Substitutions in a minibinder against a Shewanella algae Arm domain

A protein surface that mixes lysines and arginines with hydrophobic side chains and exposed strand backbone poses an awkward problem: a partner has to cover the nonpolar parts while compensating the polar groups it takes out of water. The target here, an Arm DNA-binding domain-containing protein from Shewanella algae, presented such a surface across its strands and a neighbouring helix. Nothing was measured, and all structures and outcomes came from computational prediction.

Target sequence: MGVTIIGSLTVKEIEAKLRQSAVGRHADGDGLYLVRPKSGEPYWMQRYTYAGKRKEMTFAKYGDLKLADARLQAAEQMKQVRLGCNPIQVRQQVARSTYPSRYRAEPV

Starting minibinder, 85 residues: GPPPKAIVFYLLDGMPNKDQLDTLEEAAAEMREYVAMPNITDVVAKVGGQEFTLDEVADLVARGISFSDFKMTEEDRRNMNWDNQ

This is the structural model for those sequences.
């Protein structure tokens, strides 16, 4: 099975929205949004519900993660939610395991 | 009208984030978890037009304060507006 994720945005639409400075949240589907804030850089946001709580997790800057990769990450995040995991905590576990232990023990 | 809910604001890898919680107890629990995470900073709760640190939220909980003790402000409505940002 392919890993192609289908959504409603296209690269052309994204470029047009960014050129127009179209402030707002632009849905791609399955809780993935491209967000153009009033000030600052555009970013990718995942909307989901976890343990009955509404969550909006900003997980990458647009410049750092293109549409196809954002979709793959969103699909993984939604899989985590369906399995009962919170993507924020999974993200923290990955960050913790990639930190050298010497650098995690910061000087006081 | 209905009382406001707590919105927990934080930076995740330097990026702004917010969560809506149904009780101050839940807000305190989430804030406690987040302040322990190395890639989360600037954790605060906002409710009733006021900003609270974890220690302040914990104090409100210990004193039996709930959302019904706050009045909804326009800032609260903006922060709670899931679909209109």
């Amino acid at each position: 099975m392919g890993v192609t994720i289908i959504g409603s945005l296209t690269v052309k639409e994204i470029e047009a929205k960014l050129r127009q400075s179209a402030v707002g949240r632009h849905a791609d589907g399955d809780g993935l949004y491209l967000v153009r804030p009033k000030s600052g850089e555009p970013y990718w946001m995942q909307r989901y519900t976890y343990a009955g709580k509404r969550k909006e997790m900003t997980f990458a800057k647009y410049g750092d993660l293109k549409l196809a990769d954002a979709r793959l990450q969103a699909a993984e995040q939604m899989k985590q939610v369906r399995l009962g995991c919170n993507p924020i905590q999974v993200r923290q576990q990955v960050a913790r395991s990639t930190y050298p232990s010497r650098y995690r023990a910061e000087p006081v | 009208g209905p009382p406001p809910k707590a919105i927990v604001f934080y930076l995740l890898d330097g990026m702004p984030n917010k969560d809506q919680l149904d009780t101050l107890e839940e807000a305190a629990a989430e804030m406690r978890e987040y302040v322990a995470m190395p890639n989360i900073t600037d954790v605060v709760a906002k409710v009733g037009g006021q900003e609270f640190t974890l220690d302040e939220v914990a104090d409100l909980v210990a004193r039996g304060i709930s959302f019904s003790d706050f009045k909804m402000t326009e800032e609260d409505r903006r922060n709670m507006n899931w679909d209109n940002q």

The binder began with its second strand lying along target residues K55 to A60, while its first strand and first helix reached the target helix bearing I88, Q89 and R91. Each round made substitutions in the working design, meaning the best so far, and was judged against it.

Round 1 made N17D in the binder's second strand. For this variant, predicted affinity declined sharply. The asparagine had rested against target M57 and T58 and hydrogen-bonded to the T58 backbone, whereas the variant could not be placed reliably. Aspartate is similar in shape, but it lacks the amide donor and brings a charge, either of which may have been the trouble.

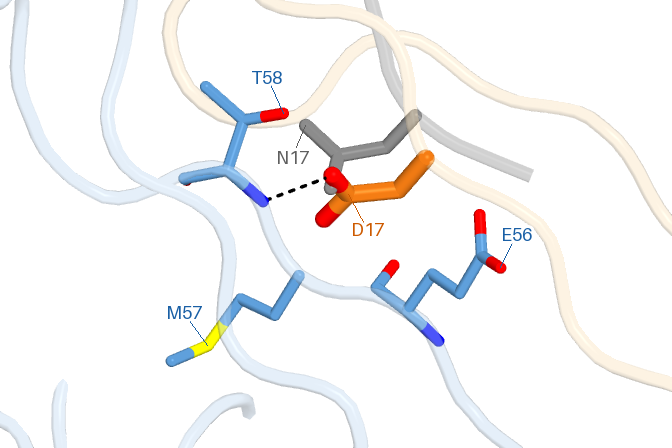
Binder substitution N17D, with the old side chain in gray, the new one in orange, and target E56, M57 and T58 in blue. These views use one predicted model apiece and draw its polar contacts as dashes; the text follows the consensus of the predictions, so the two can differ.

Round 2 combined D59A in the second helix with F67T in a loop. Predicted affinity improved, and both entered the working design. Neither position had a lasting target contact before or after. Elsewhere, binder K18 and Q20 gained backbone hydrogen bonds to target E56 and R54, while binder Y34 left target I88. The longer strand pairing suggested an indirect benefit.

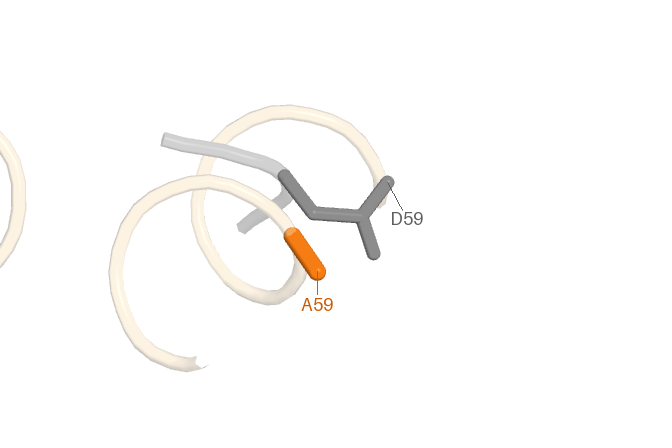
Binder substitution D59A, with no target residue near enough to draw.

Round 3 evaluated E26R with E33F in the first helix, a pair that badly hurt modelled binding. Binder E26 had formed a salt bridge with target K53, and E33 a hydrogen bond with target Q89. No dependable binding arrangement remained. Arginine could repel the lysine, and phenylalanine could not keep the hydrogen bond, but their effects were not separated.

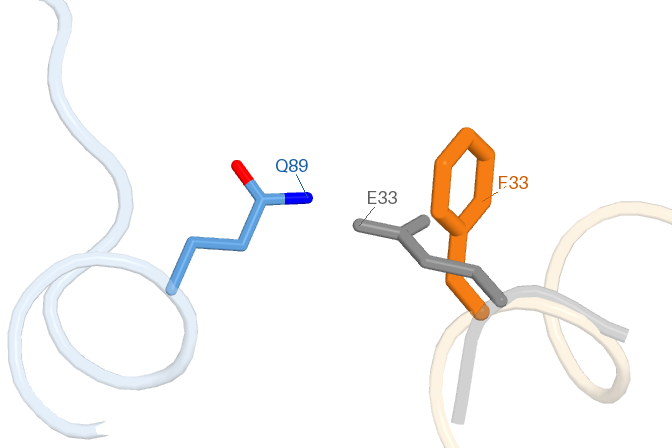
E33F beside target Q89, with the variant laid onto the earlier design's pose.

Round 4 made the loop substitutions D13E and W82K. Predicted affinity held about steady, and neither was kept. The longer acid preserved the salt bridge to target R91. Tryptophan had lain against target R47 and R54, whereas lysine only grazed target R25. The binder shifted, losing some strand contacts while its P38 and N39 met target R96 and Q92, perhaps an even trade.

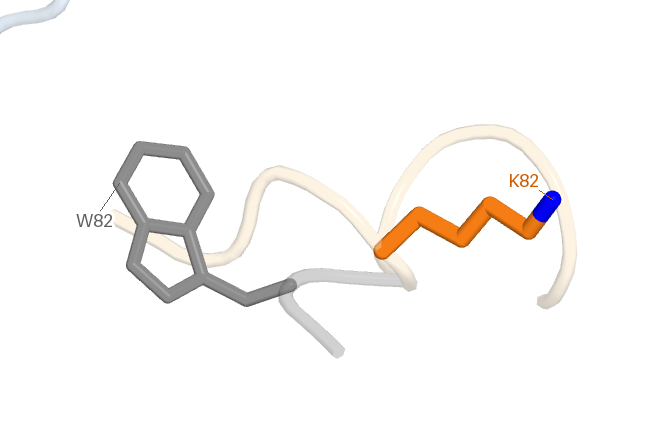
W82K, with the old binder laid onto the new pose and no target residue near enough to draw.

Round 5 made E30K in the first helix. Computed affinity improved, and the substitution was carried forward. The glutamate's salt bridge to target K55 disappeared, and the lysine found no steady partner. However, binder Y10 and N17 now hydrogen-bonded to K55, and binder K18 formed a salt bridge with target E56. Giving up one ion pair plausibly freed K55 for more useful interactions.

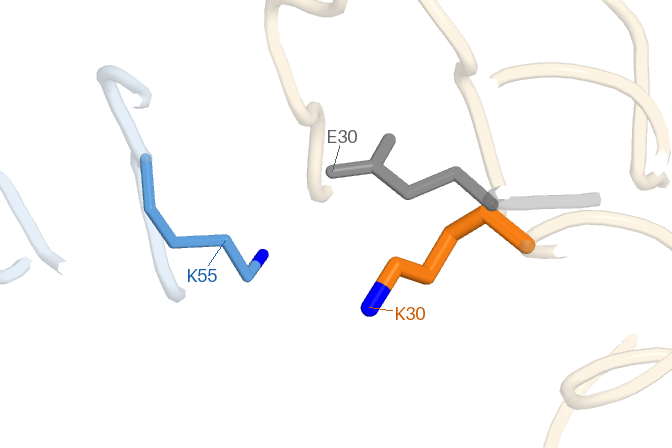
E30K beside target K55.

Round 6 tested D13L in a loop with D19E in the second strand, which hurt predicted binding. Leucine exchanged the salt bridge to target R91 for packing against target A95 and Y99. Glutamate kept the bridge to target K55, but binder Y10 and N17 lost their hydrogen bonds to that lysine as Y34 gained one. Either the missing charge or the longer acid could have been responsible.

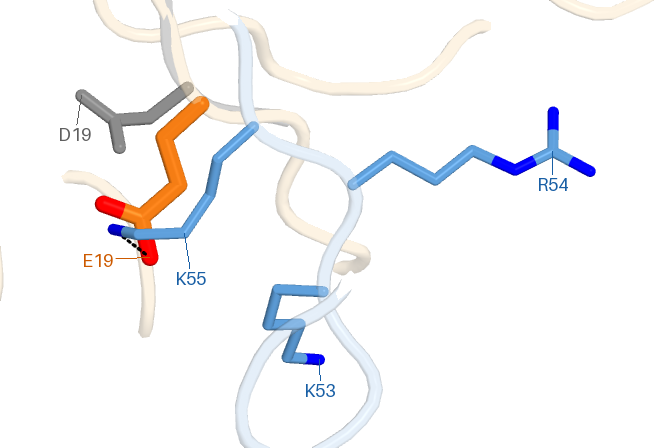
D19E near target K53, R54 and K55.

Round 7 paired P16L in the second strand with N39K in a loop, and expected affinity declined. Leucine still bonded through its backbone to target T58 but lost proline's contact with target Y43. Lysine replaced a hydrogen bond to target Q92 with packing there and a bond to the target R91 backbone. Binder Y10 and N17 again let go of target K55, a possible part of the cost.

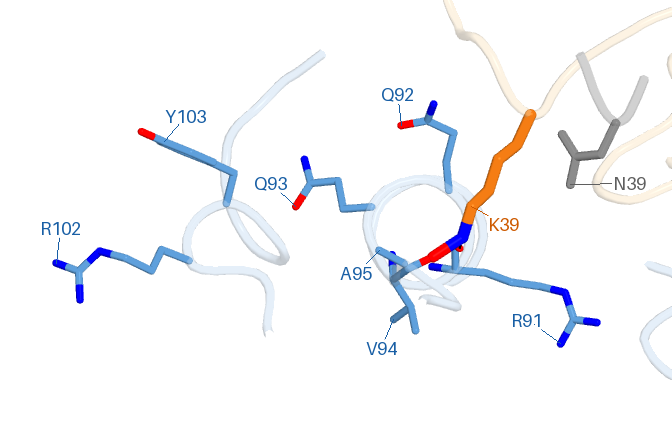
N39K near target R91, Q92 and A95.

Round 8 made N17R in the second strand and P38V in a loop. Predicted affinity was severely compromised. Asparagine had contacted target K55 and M57, and proline target Y103, but the variant had no trustworthy placement. A long cation beside K55 probably fitted poorly. Like round 1, this was consistent with a need for a small neutral amide, although valine may have contributed.

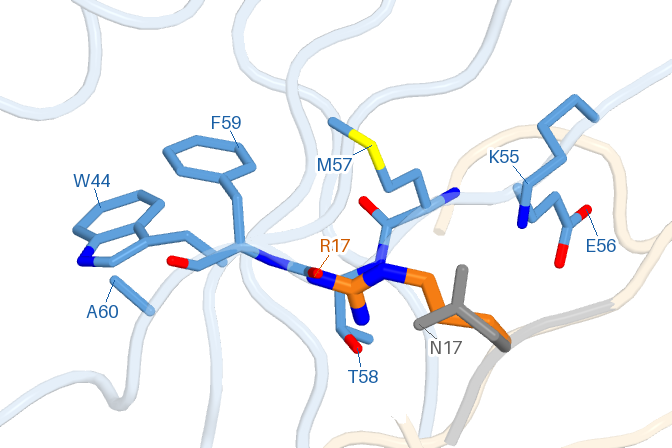
N17R near target K55, M57 and T58, with the variant laid onto the earlier design's pose.

Round 9 evaluated D19Y alone, which greatly hurt computed binding. This second-strand aspartate had lain against target K55 and formed a salt bridge with it. With tyrosine, no convincing complex emerged. The likely explanation was that a bulky neutral ring could not replace a compact counter-charge.

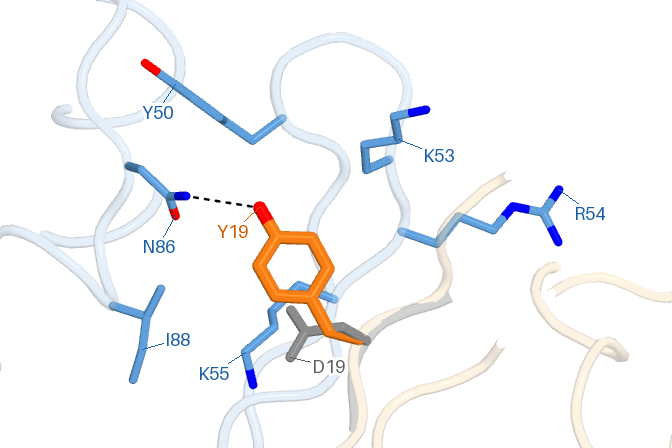
D19Y near target Y50, K53, K55 and I88.

Round 10 combined Y10L in the first strand with K18R in the second. Predicted affinity rose, and this became the working design. Leucine gave up tyrosine's hydrogen bond to target K55 and only brushed K55 and I88. Arginine kept the backbone pairing and salt bridge with target E56, without lysine's close approach to the positive target R25. Binder L12, P16 and Y34 gained packing on target M57, T58 and I88, respectively. Better packing and less repulsion were both plausible causes.

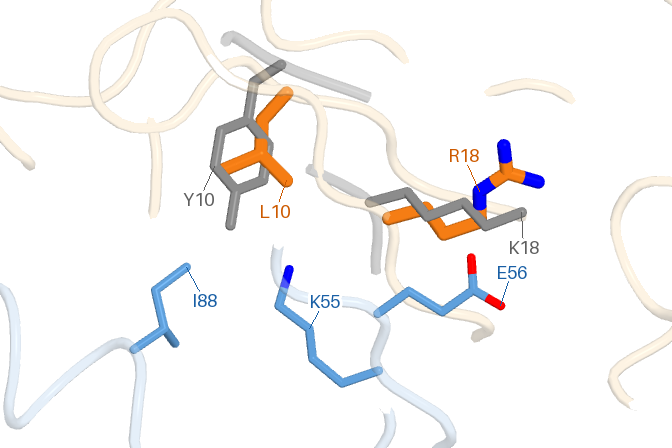
K18R and Y10L with target K55, E56 and I88.

Round 11 made the loop substitutions D13W and M37H, and modelled affinity was heavily compromised. Histidine lay against target Q92 as methionine had. Tryptophan reached target A95 but gave up the salt bridge to target R91, and binder L12 came away from target M57 and R91. Together with rounds 4 and 6, this suggested that position 13 needed an acid, though it was never changed alone.

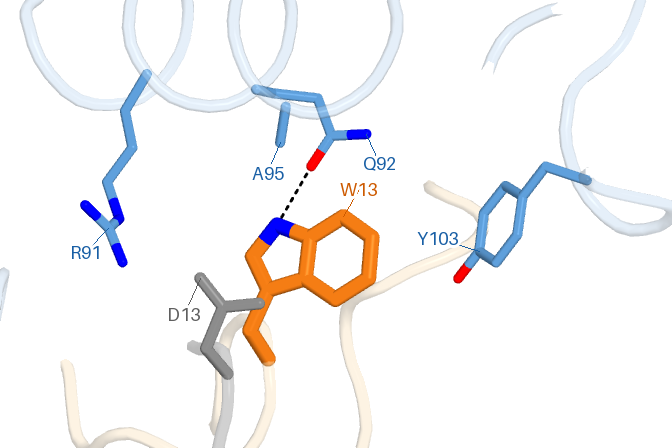
D13W near target R91, Q92, A95 and Y103.

Round 12 tested M15L in the second strand with Y34F in the first helix, which strongly hurt predicted binding. Phenylalanine retained the contact with target I88. Leucine stayed on target T58 and A60 and reached K61, but lost Y43 and F59, perhaps because a branched chain could not follow methionine's path. Binder N17 also lost its bond to target K55, which now lay near the like charge of binder K30.

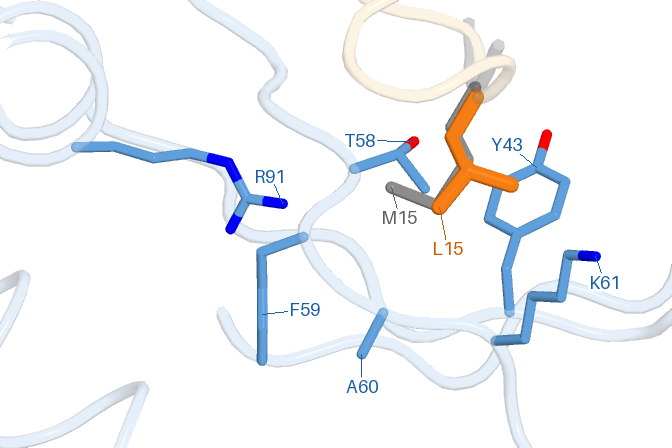
M15L among target Y43, T58, F59, A60 and K61.

Round 13 paired K30Q in the first helix with Q85F at the C terminus. Expected affinity fell steeply. Either residue at position 85 only grazed target R25. Glutamine at 30 gained a hydrogen bond to target K55 while binder N17 lost its own. This echoed round 5, suggesting that a partner at 30 competed for K55, although the phenylalanine could not be excluded as a cause.

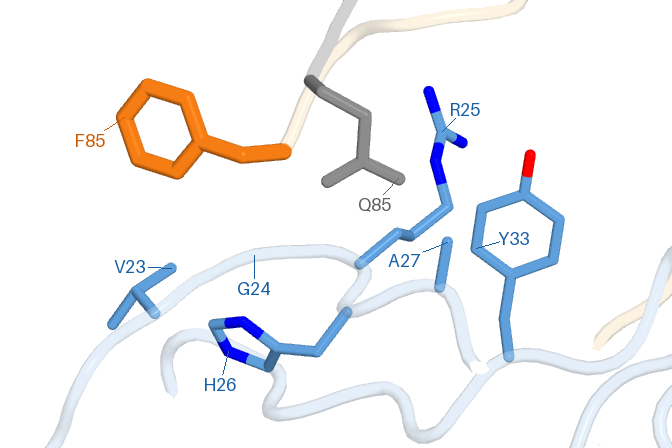
Q85F near target G24, R25 and H26.

Round 14 made P16T in the second strand and D22Q in the following loop. Predicted affinity was much poorer. Proline had nestled against target Y43 and T58, and aspartate had paired with target K53, but the variant's position on the target was uncertain. Losing the ring, the charge or both could account for that.

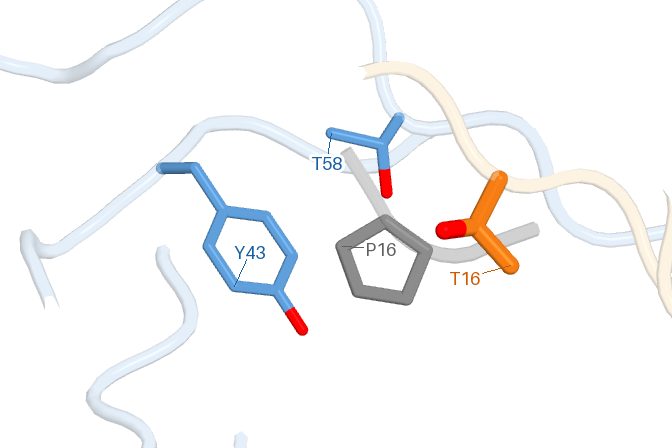
P16T beside target Y43 and T58.

Round 15 evaluated L12M in the first strand with R18K in the second, which badly hurt modelled binding. Methionine touched the same target residues as leucine, namely M57, I88 and R91. Lysine kept the bonds to target E56 but again approached target R25. Target K55 also lost its bond to binder N17 and lay near binder K30, so the penalty may have involved rearrangement beyond the substituted sites.

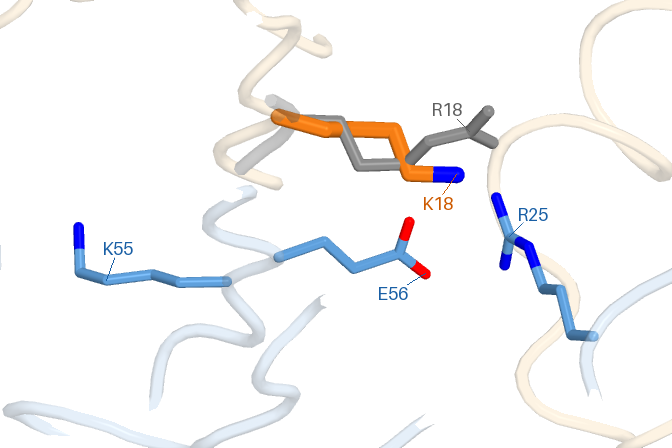
R18K with target R25, K55 and E56.

Round 16 combined E26G in the first helix with M80I in the third, and predicted affinity dropped sharply. Position 80 only skimmed target R54 either way. Glycine removed the salt bridge to target K53 and generally destabilizes helices, making it the likelier cause, though it was not tested alone.

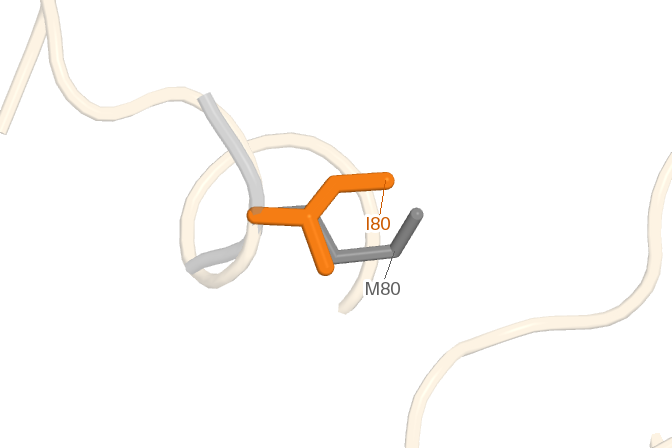
M80I, with no target residue near enough to draw.

Round 17 made the reversions R18K and A59D. Computed affinity was essentially unaltered, and the working design stayed. Lysine held target E56 despite the nearby target R25, and binder position 59 still had no steady contact. Unless the two effects cancelled, neither mattered much. That pointed tentatively to F67T in round 2, Y10L in round 10 and L12M in round 15 as the more influential substitutions.

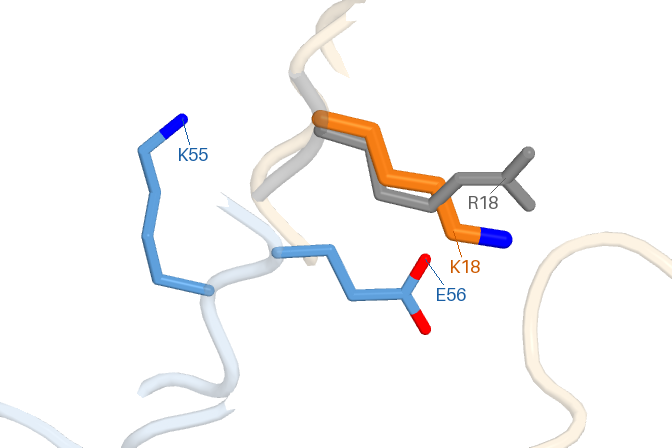
R18K beside target K55 and E56.

The best design was therefore that of round 10, carrying Y10L, K18R, E30K, D59A and F67T. It was predicted to bind far better than the start, with a confidently modelled interface.

Final sequence: GPPPKAIVFLLLDGMPNRDQLDTLEEAAAKMREYVAMPNITDVVAKVGGQEFTLDEVAALVARGISTSDFKMTEEDRRNMNWDNQ

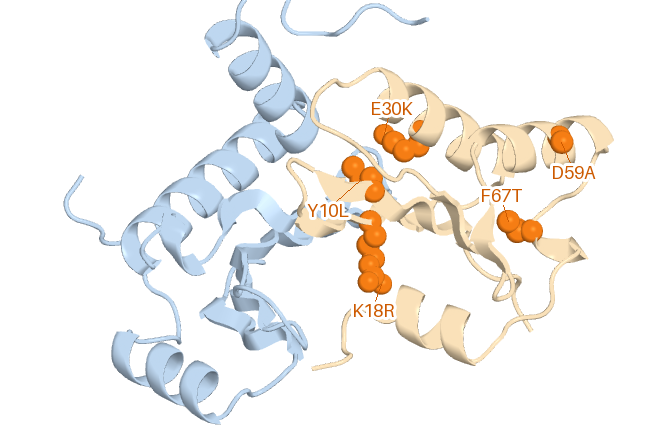
The whole final complex, with the target in pale blue, the binder in pale orange and the side chains that differ from the start as orange spheres.

Overall, the predictions favored a binder whose second strand paired with the target backbone at R54, E56 and T58. Along that strand they favored a flexible methionine at 15 and proline at 16 against target Y43 and T58, a small neutral amide at 17, and a cation at 18 facing target E56. Acids met the target's positive groups, with binder position 13 at R91, 19 at K55, and 22 and 26 at K53. Binder L12 and Y34 covered the nonpolar surface around target M57 and I88. Many of these preferences rested on paired substitutions, and the cleanest evidence concerned binder positions 17, 19 and 30.

The predictions disfavored removing those acids, putting a charge at 17, or offering target K55 a competing partner at 30. They also cautioned against assuming that conservative hydrophobic swaps at binder positions 12 and 15 were harmless.